Fitting a nanobody to UPF0235 protein DMD54_11460

How does a binder grip a loop built from glycine, isoleucine and proline, none of which has a side chain that can form a hydrogen bond? This site on the bacterial UPF0235 protein DMD54_11460 centres on such a loop, offering backbone groups and nonpolar surface, with charged helix residues on either side. All structures and outcomes here are computed predictions, untested by experiment.

Target sequence: MSHPLGPPHGPGGLTARLVLHVVPRAATTAVAGRHGDAIKIRIAAPPVDGAANDELVRFLAQRLGIPRSAIRITAGESARRKTVSIGGIATAAAIRLLEGV

Starting nanobody: QLQLQESGPGLVKPSETLSLTCTVSGGSIIGIFVYWGWIRQPPGKGLEWIGHIYYLGYTDYNPSLENRVTISVDTSKNQFSLKLSSVTAADTAVYYCARYLLDFEDDDISLSDYRGQGTLVTVSS

A model of the two together, with the target as the first chain:
Amino acid sequence: MSHPLGPPHGPGGLTARLVLHVVPRAATTAVAGRHGDAIKIRIAAPPVDGAANDELVRFLAQRLGIPRSAIRITAGESARRKTVSIGGIATAAAIRLLEGV
Amino acid sequence: QLQLQESGPGLVKPSETLSLTCTVSGGSIIGIFVYWGWIRQPPGKGLEWIGHIYYLGYTDYNPSLENRVTISVDTSKNQFSLKLSSVTAADTAVYYCARYLLDFEDDDISLSDYRGQGTLVTVSS
């Protein structure tokens, strides 16, 4: 059994999957509309992928009110186009909270 | 002023499901960084964390109980609930509902000053 401390329905339960377009070097971190099918997020961090990724995770966690550990970058760690997963929340709810304010 | 009150049967038969509800008054169950949880204290023992839930449905459970526990939230009634299945005498305890807060800087969810008075649940045939 590979998940002694995690929810038993993590991979099979509610998981938001968001496709993001990240723009670093912004004055503030904020949702900035769409870039194609991706949610555009400006990131107030230098153009170092580790720093921008840390700020992205912080921003998403803060906006949703969940621990940072609930958020994983599942694709595009070194790219502007990223995919994240967020456990315990539906995709529509996550989008509503991110785009609503 | 925020208040939490446990309710539910005080006597449960072995192998059945323990079911409790916590009613929150004086404040909303909906809130960023606020989590709602259950703890218990078996007779003569210390407090044991059972689990907690965020109003959007994010849950975390004590690994020793996770196979038998479900915590749910009903925002329209300003309530959250506990179900613990397949109970035995070891599940006899005082059960408390409580408010937890996410310390965002430490990524840590911990008990606040607000909890209910507690309700004794006895598992007995």
């Amino acid at each position: 059994m590979s998940h002694p401390l995690g929810p038993p329905h993590g991979p099979g339960g509610l998981t938001a999957r968001l496709v993001l377009h990240v723009v670093p070097r912004a004055a503030t971190t904020a949702v900035a509309g769409r870039h194609g099918d991706a949610i555009k997020i400006r990131i107030a961090a230098p153009p170092v992928d580790g720093a921008a990724n840390d700020e992205l995770v912080r921003f998403l966690a803060q906006r949703l009110g969940i621990p940072r550990s609930a958020i994983r970058i599942t694709a595009g760690e070194s790219a502007r186009r990223k995919t994240v997963s967020i456990g315990g929340i539906a995709t529509a709810a996550a989008i509503r909270l991110l785009e609503g304010v | 002023q925020l208040q939490l009150q446990e309710s539910g049967p005080g006597l449960v038969k072995p192998s059945e499901t323990l079911s409790l509800t916590c009613t929150v008054s004086g404040g909303s169950i909906i809130g960023i960084f606020v989590y709602w949880g259950w703890i218990r204290q078996p007779p003569g023992k210390g407090l044991e964390w059972i689990g907690h839930i965020y109003y959007l449905g994010y849950t975390d459970y004590n690994p020793s109980l996770e196979n038998r526990v479900t915590i749910s939230v009903d925002t329209s009634k300003n309530q959250f609930s506990l179900k613990l299945s397949s109970v035995t005498a070891a599940d006899t305890a005082v059960y408390y509902c409580a408010r937890y807060l996410l310390d965002f800087e430490d990524d840590d969810i911990s008990l606040s000053d607000y909890r209910g008075q507690g309700t004794l649940v006895t598992v007995s045939s």

Numbering runs sequentially along each chain, without an antibody scheme. Target residues are always marked as such, and all others belong to the nanobody. At the start, CDR1 lies against target Q62 and G65, CDR2 reaches from target L64 to I89 and L97, and CDR3 meets the stretch around target P67 and R68. Each mutant is compared with its parent, the best design so far.

1. Do F33->G and S110->P together damage binding? Result: They do; predicted binding suffers. In the parent, F33 of CDR1 rests against target Q62 and G65, while S110 of CDR3 has no lasting contact. The mutant cannot be placed reliably on the target, and this pair alone does not show which replacement is responsible.

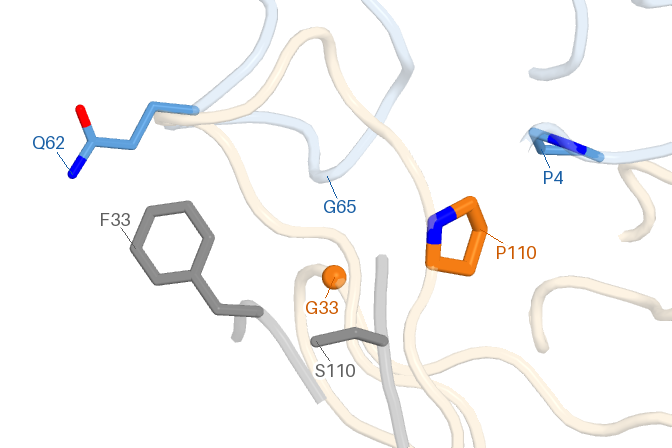
F33->G and S110->P with target P4, Q62 and G65, showing old side chains in gray, new ones in orange and target residues in blue. In every panel, a dashed line is a polar contact in that particular model; the text follows the consensus of the predictions, so the two can differ.

2. Does F33->G alone tend to improve or spoil binding? Result: It tends to improve predicted binding, and this mutant becomes the parent. Without the ring, position 33 leaves target Q62 and only grazes target G65. The nanobody shifts: I32 moves from target G65 to L97, and L102 and F104 close on target G65, though contacts with target A70 and R58 go. The ring may have obstructed this arrangement. The comparison also points to S110->P as the liability in mutant 1.

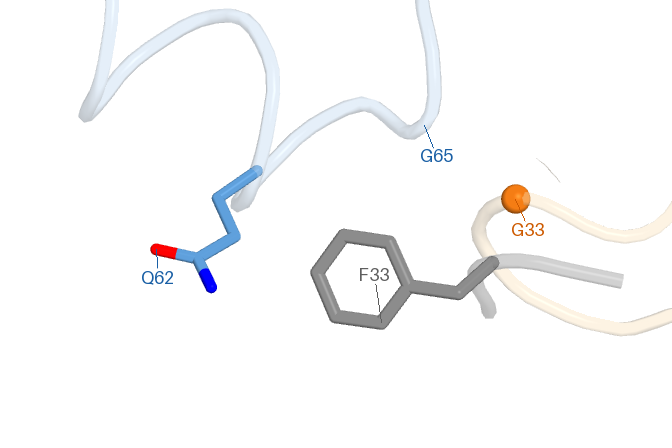
F33->G with target Q62 and G65.

3. Does the mutant with E105->R and D106->G hold the target more tightly? Result: Seemingly not; its modelled grip stays similar, and the parent is kept. The backbone hydrogen bond to target R68 passes from CDR3 position 105 to G106, while F104 loses target A61, Q62 and G65. Neither acidic side chain appears essential.

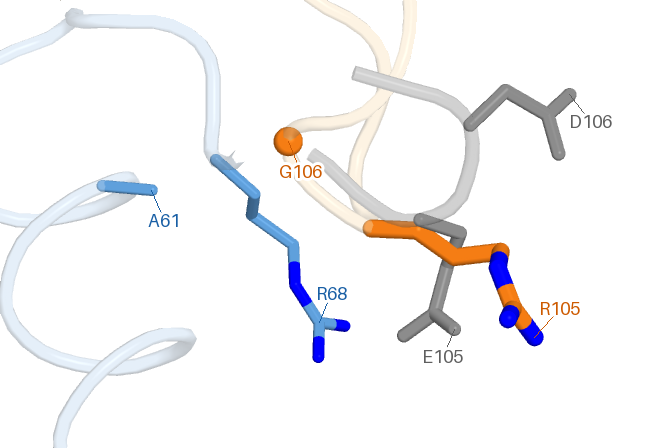
E105->R and D106->G with target A61 and R68, the parent laid onto the new pose.

4. Do L102->W and D107->W harm binding? Result: They do; predicted binding suffers greatly. In the parent's CDR3, L102 covers target G65, I66 and P67, and D107 hydrogen-bonds to the backbone of target R68 and S69 and to that serine's side chain. The mutant has no dependable pose. Crowding by the indoles or loss of the carboxylate could be the cause.

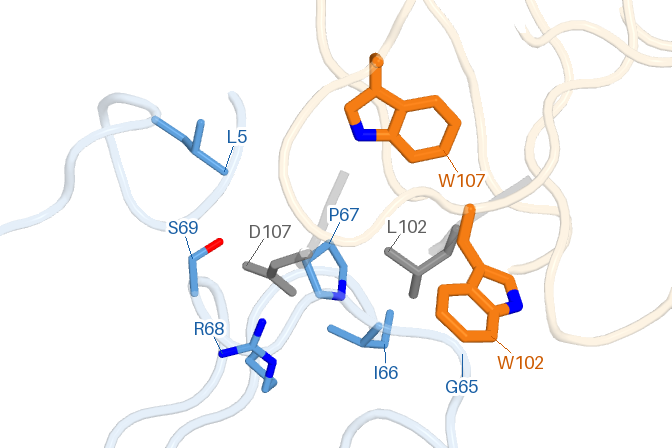
L102->W and D107->W laid onto the parent's pose, with target L5, G65, I66, P67, R68 and S69.

5. Do E105->D and D107->F tend to improve or spoil binding? Result: They tend to spoil it badly in the prediction. Again no reliable pose emerges. E105 bonds to target R68 through backbone, which aspartate could in principle preserve, whereas a phenyl ring cannot make the hydrogen bonds of D107. That makes position 107 the likelier cause, although it is not isolated here.

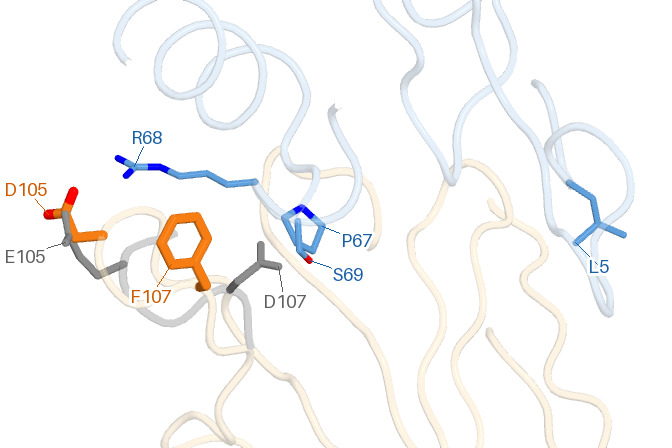
E105->D and D107->F with target L5, P67, R68 and S69.

6. Does the D60->E mutant hold on more tightly? Result: Seemingly yes, as computed, and it becomes the parent. D60 in CDR2 has no persistent contact, while glutamate, one carbon longer, just reaches target P67. Y54 also gains packing against target L64, and Y58 against target I66 and A70. The benefit may come from better seating of these tyrosines.

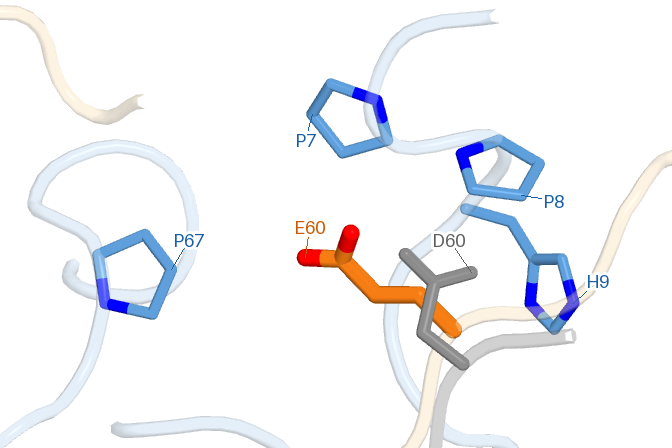
D60->E with target P7, P8, H9 and P67.

7. Does D106->T damage binding? Result: It doesn't; predicted binding improves, and T106 is carried forward. This CDR3 position only brushes target R68 with either side chain, and framework W49 loses a contact with target H3. The contacts do not explain the gain.

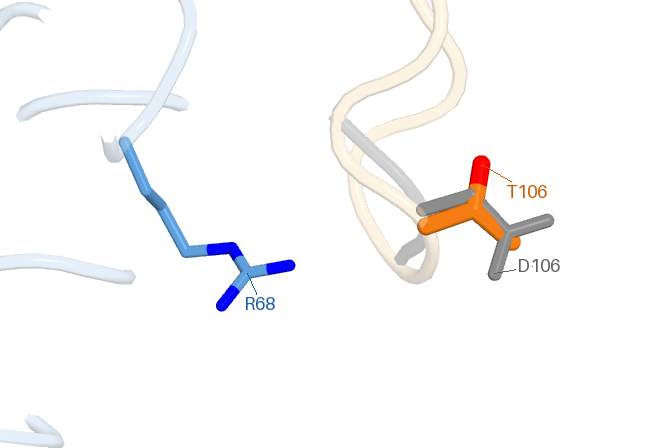
D106->T with target R68.

8. Is Y58->N likely to improve or spoil binding? Result: It is predicted to spoil it severely. Y58 in CDR2 lies against target P8, I66, P67, A70 and G88, and shares a backbone hydrogen bond with that glycine. Asparagine retains only packing against target G88. The pose moves, taking Y54 off target L64 and L56 off target A93. A small amide apparently cannot span this broad, mostly nonpolar patch.

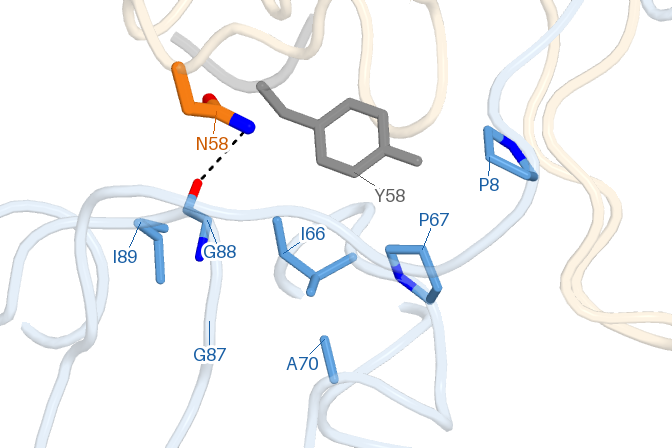
Y58->N with target P8, I66, P67, A70, G87, G88 and I89.

9. Do I32->P and Y100->F give a tighter hold? Result: Seemingly not; the modelled grip loosens. Proline in CDR1 gives up the contact of I32 with target L97, while position 100 in CDR3 has no stable contact either way. The nanobody shifts, separating Y58 from target I66 and L102 from target G65. Lost hydrophobic contact at position 32 is a plausible but unproven reason.

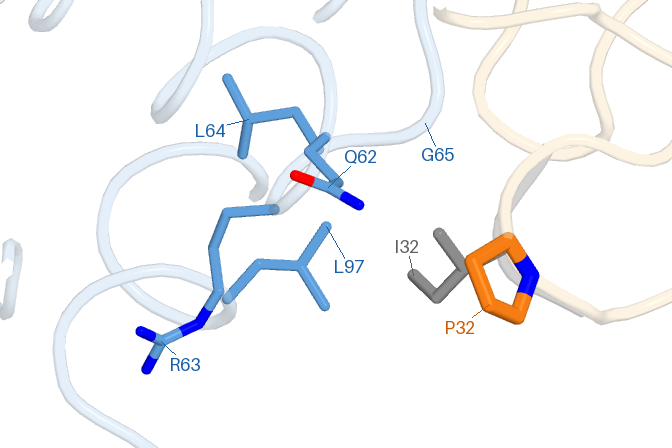
I32->P with target Q62, R63, L64, G65 and L97.

10. Do Y54->W and Y58->F impair binding? Result: They do; computed binding falls sharply. Y54 in CDR2 hydrogen-bonds to the backbone of target L64 and lies along target L64, G65 and I66. In an altered pose, tryptophan lacks that bond and meets target L64, I89 and L97. F58 touches only target L14 and G88, and L56 leaves target I89 and A93. Keeping both positions aromatic is evidently not enough.

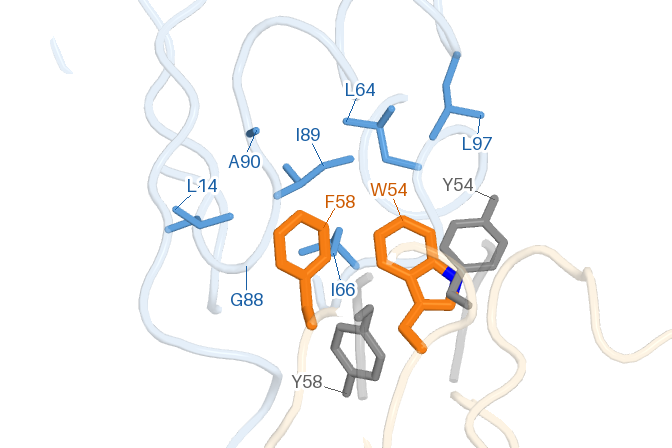
Y54->W and Y58->F with target L14, L64, I66, G88, I89, A90 and L97.

11. Does Y54->T tend to help or spoil binding? Result: It tends to spoil predicted binding, by a large margin. Threonine keeps neither the hydrogen bond to target L64 nor the ring's packing. As the pose changes, Y58 trades target I66 and P67 for L14, and L56 loses target A93. The reach of Y54 thus seems to hold its CDR2 neighbours in place.

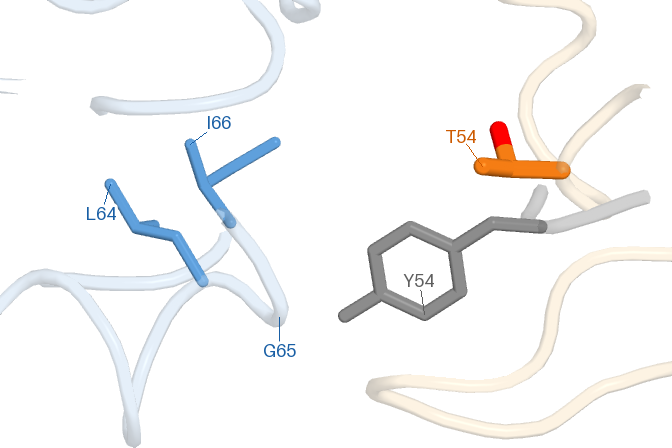
Y54->T with target L64, G65 and I66.

12. Does the L102->Y mutant grip more firmly? Result: Seemingly not; its predicted grip is similar, so L102 stays. Tyrosine still covers target G65, I66 and P67 and adds target A61, while I109 gains target P67. However, F104 loses target A61 and G65, and E105 loses its backbone bond to target R68. Gains and losses may cancel.

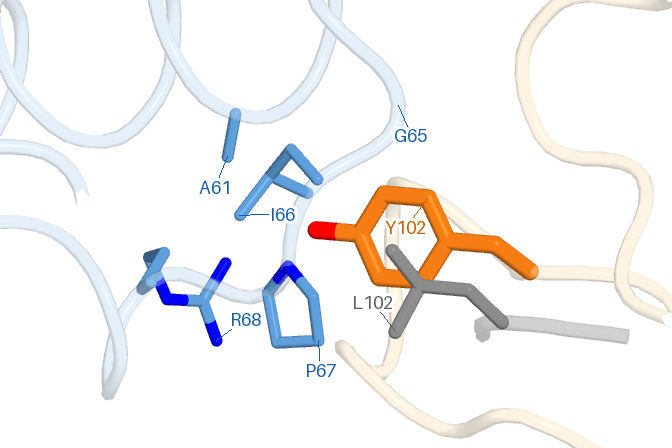
L102->Y with target A61, G65, I66, P67 and R68.

13. Do Y100->F and D113->G damage binding? Result: They don't; predicted binding improves, and both enter the parent. They remove a hydroxyl and a charge from CDR3, but neither position has a steady target contact before or after. The contacts offer no explanation, and neither replacement can take sole credit.

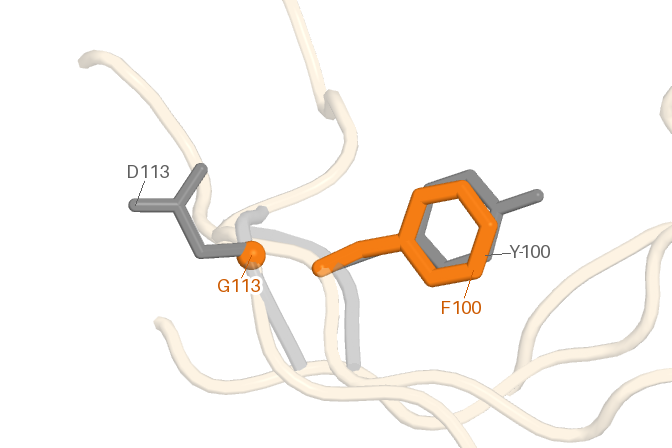
Y100->F and D113->G, with no target residue near enough to draw.

14. Does L56->I tend to improve or spoil binding? Result: It is expected to spoil it markedly. This CDR2 position keeps target I89 but exchanges target A93 for L97. I32 loses target L97, L102 loses target G65, and Y58 swaps target P8 for G87. Since the two side chains are isomers, the patch probably discriminates by shape, disfavoring a branch next to the backbone.

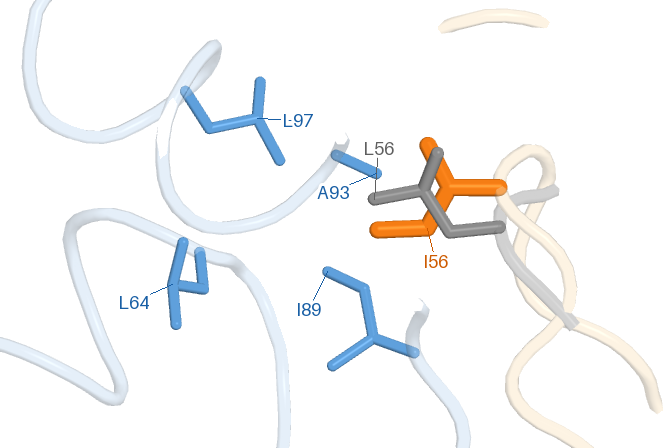
L56->I with target L64, I89, A93 and L97.

15. Does the D107->Q mutant hold the target more tightly? Result: Seemingly not; its computed grip loosens. In this parent, D107 adds a salt bridge with target R68 to its hydrogen bonds. Glutamine keeps the packing and backbone bond at target R68 but loses the salt bridge and the contacts with target P67 and S69. Y58, L102 and E105 also lose contacts. A short, charged acceptor appears to suit this spot, consistent with mutants 4 and 5.

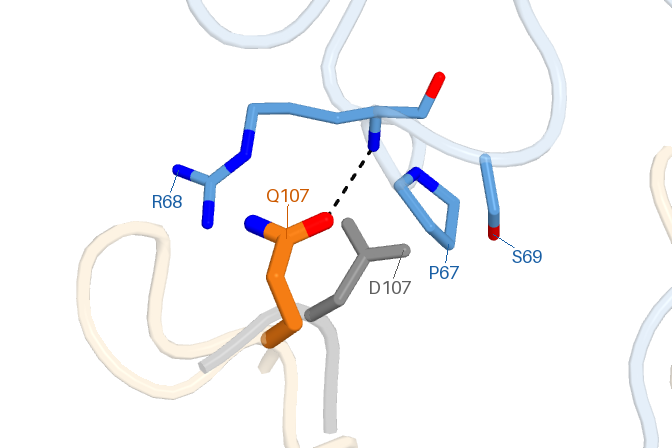
D107->Q with target P67, R68 and S69.

16. Does Y58->L weaken binding? Result: It does; predicted binding suffers. Leucine keeps target I66 and G88, including the backbone bond, but misses target P8, P67 and A70, and L102 loses target G65. The penalty is milder than that of asparagine in an earlier parent, suggesting that a nonpolar side chain does part of the ring's job.

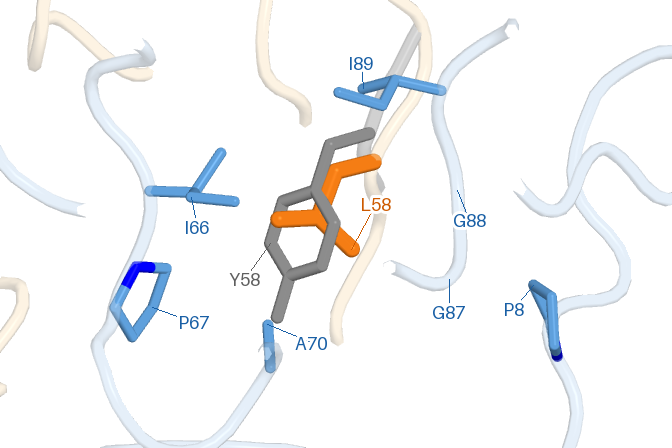
Y58->L with target P8, I66, P67, A70, G87, G88 and I89.

The best design overall is mutant 13, which carries F33->G, D60->E, Y100->F, D106->T and D113->G. It is predicted to bind far better than the starting nanobody, with a confidently modelled interface.

Its sequence: QLQLQESGPGLVKPSETLSLTCTVSGGSIIGIGVYWGWIRQPPGKGLEWIGHIYYLGYTEYNPSLENRVTISVDTSKNQFSLKLSSVTAADTAVYYCARFLLDFETDDISLSGYRGQGTLVTVSS

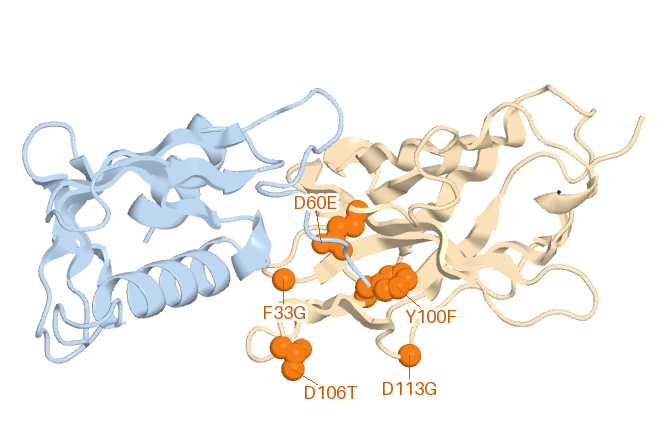
The whole final complex, with the target pale blue, the nanobody pale orange and side chains that differ from the start as orange spheres.

What does this target want from a binder? The predictions favor closely fitted CDR2 side chains: tyrosine at 54 to cover the target loop and bond to the backbone of target L64, leucine at 56 against target I89 and A93, and tyrosine at 58 spanning target P8, I66, P67, A70 and G88. In CDR3 they favor aspartate at 107 for target R68 and S69, and a side chain at 102 that covers target G65 to P67, where leucine and tyrosine serve about equally. Y35 bonds to the backbone of target G65, and I32 and F104 add nonpolar contact.

Around this core, the predictions prefer glycine at 33, glutamate at 60, threonine at 106, and F100 together with G113. They argue against shrinking Y54 or Y58, exchanging the pair for tryptophan and phenylalanine, placing isoleucine at 56, or removing the carboxylate at 107. Prolines at 32 and 110 also look unfavorable, although each appears only alongside another replacement.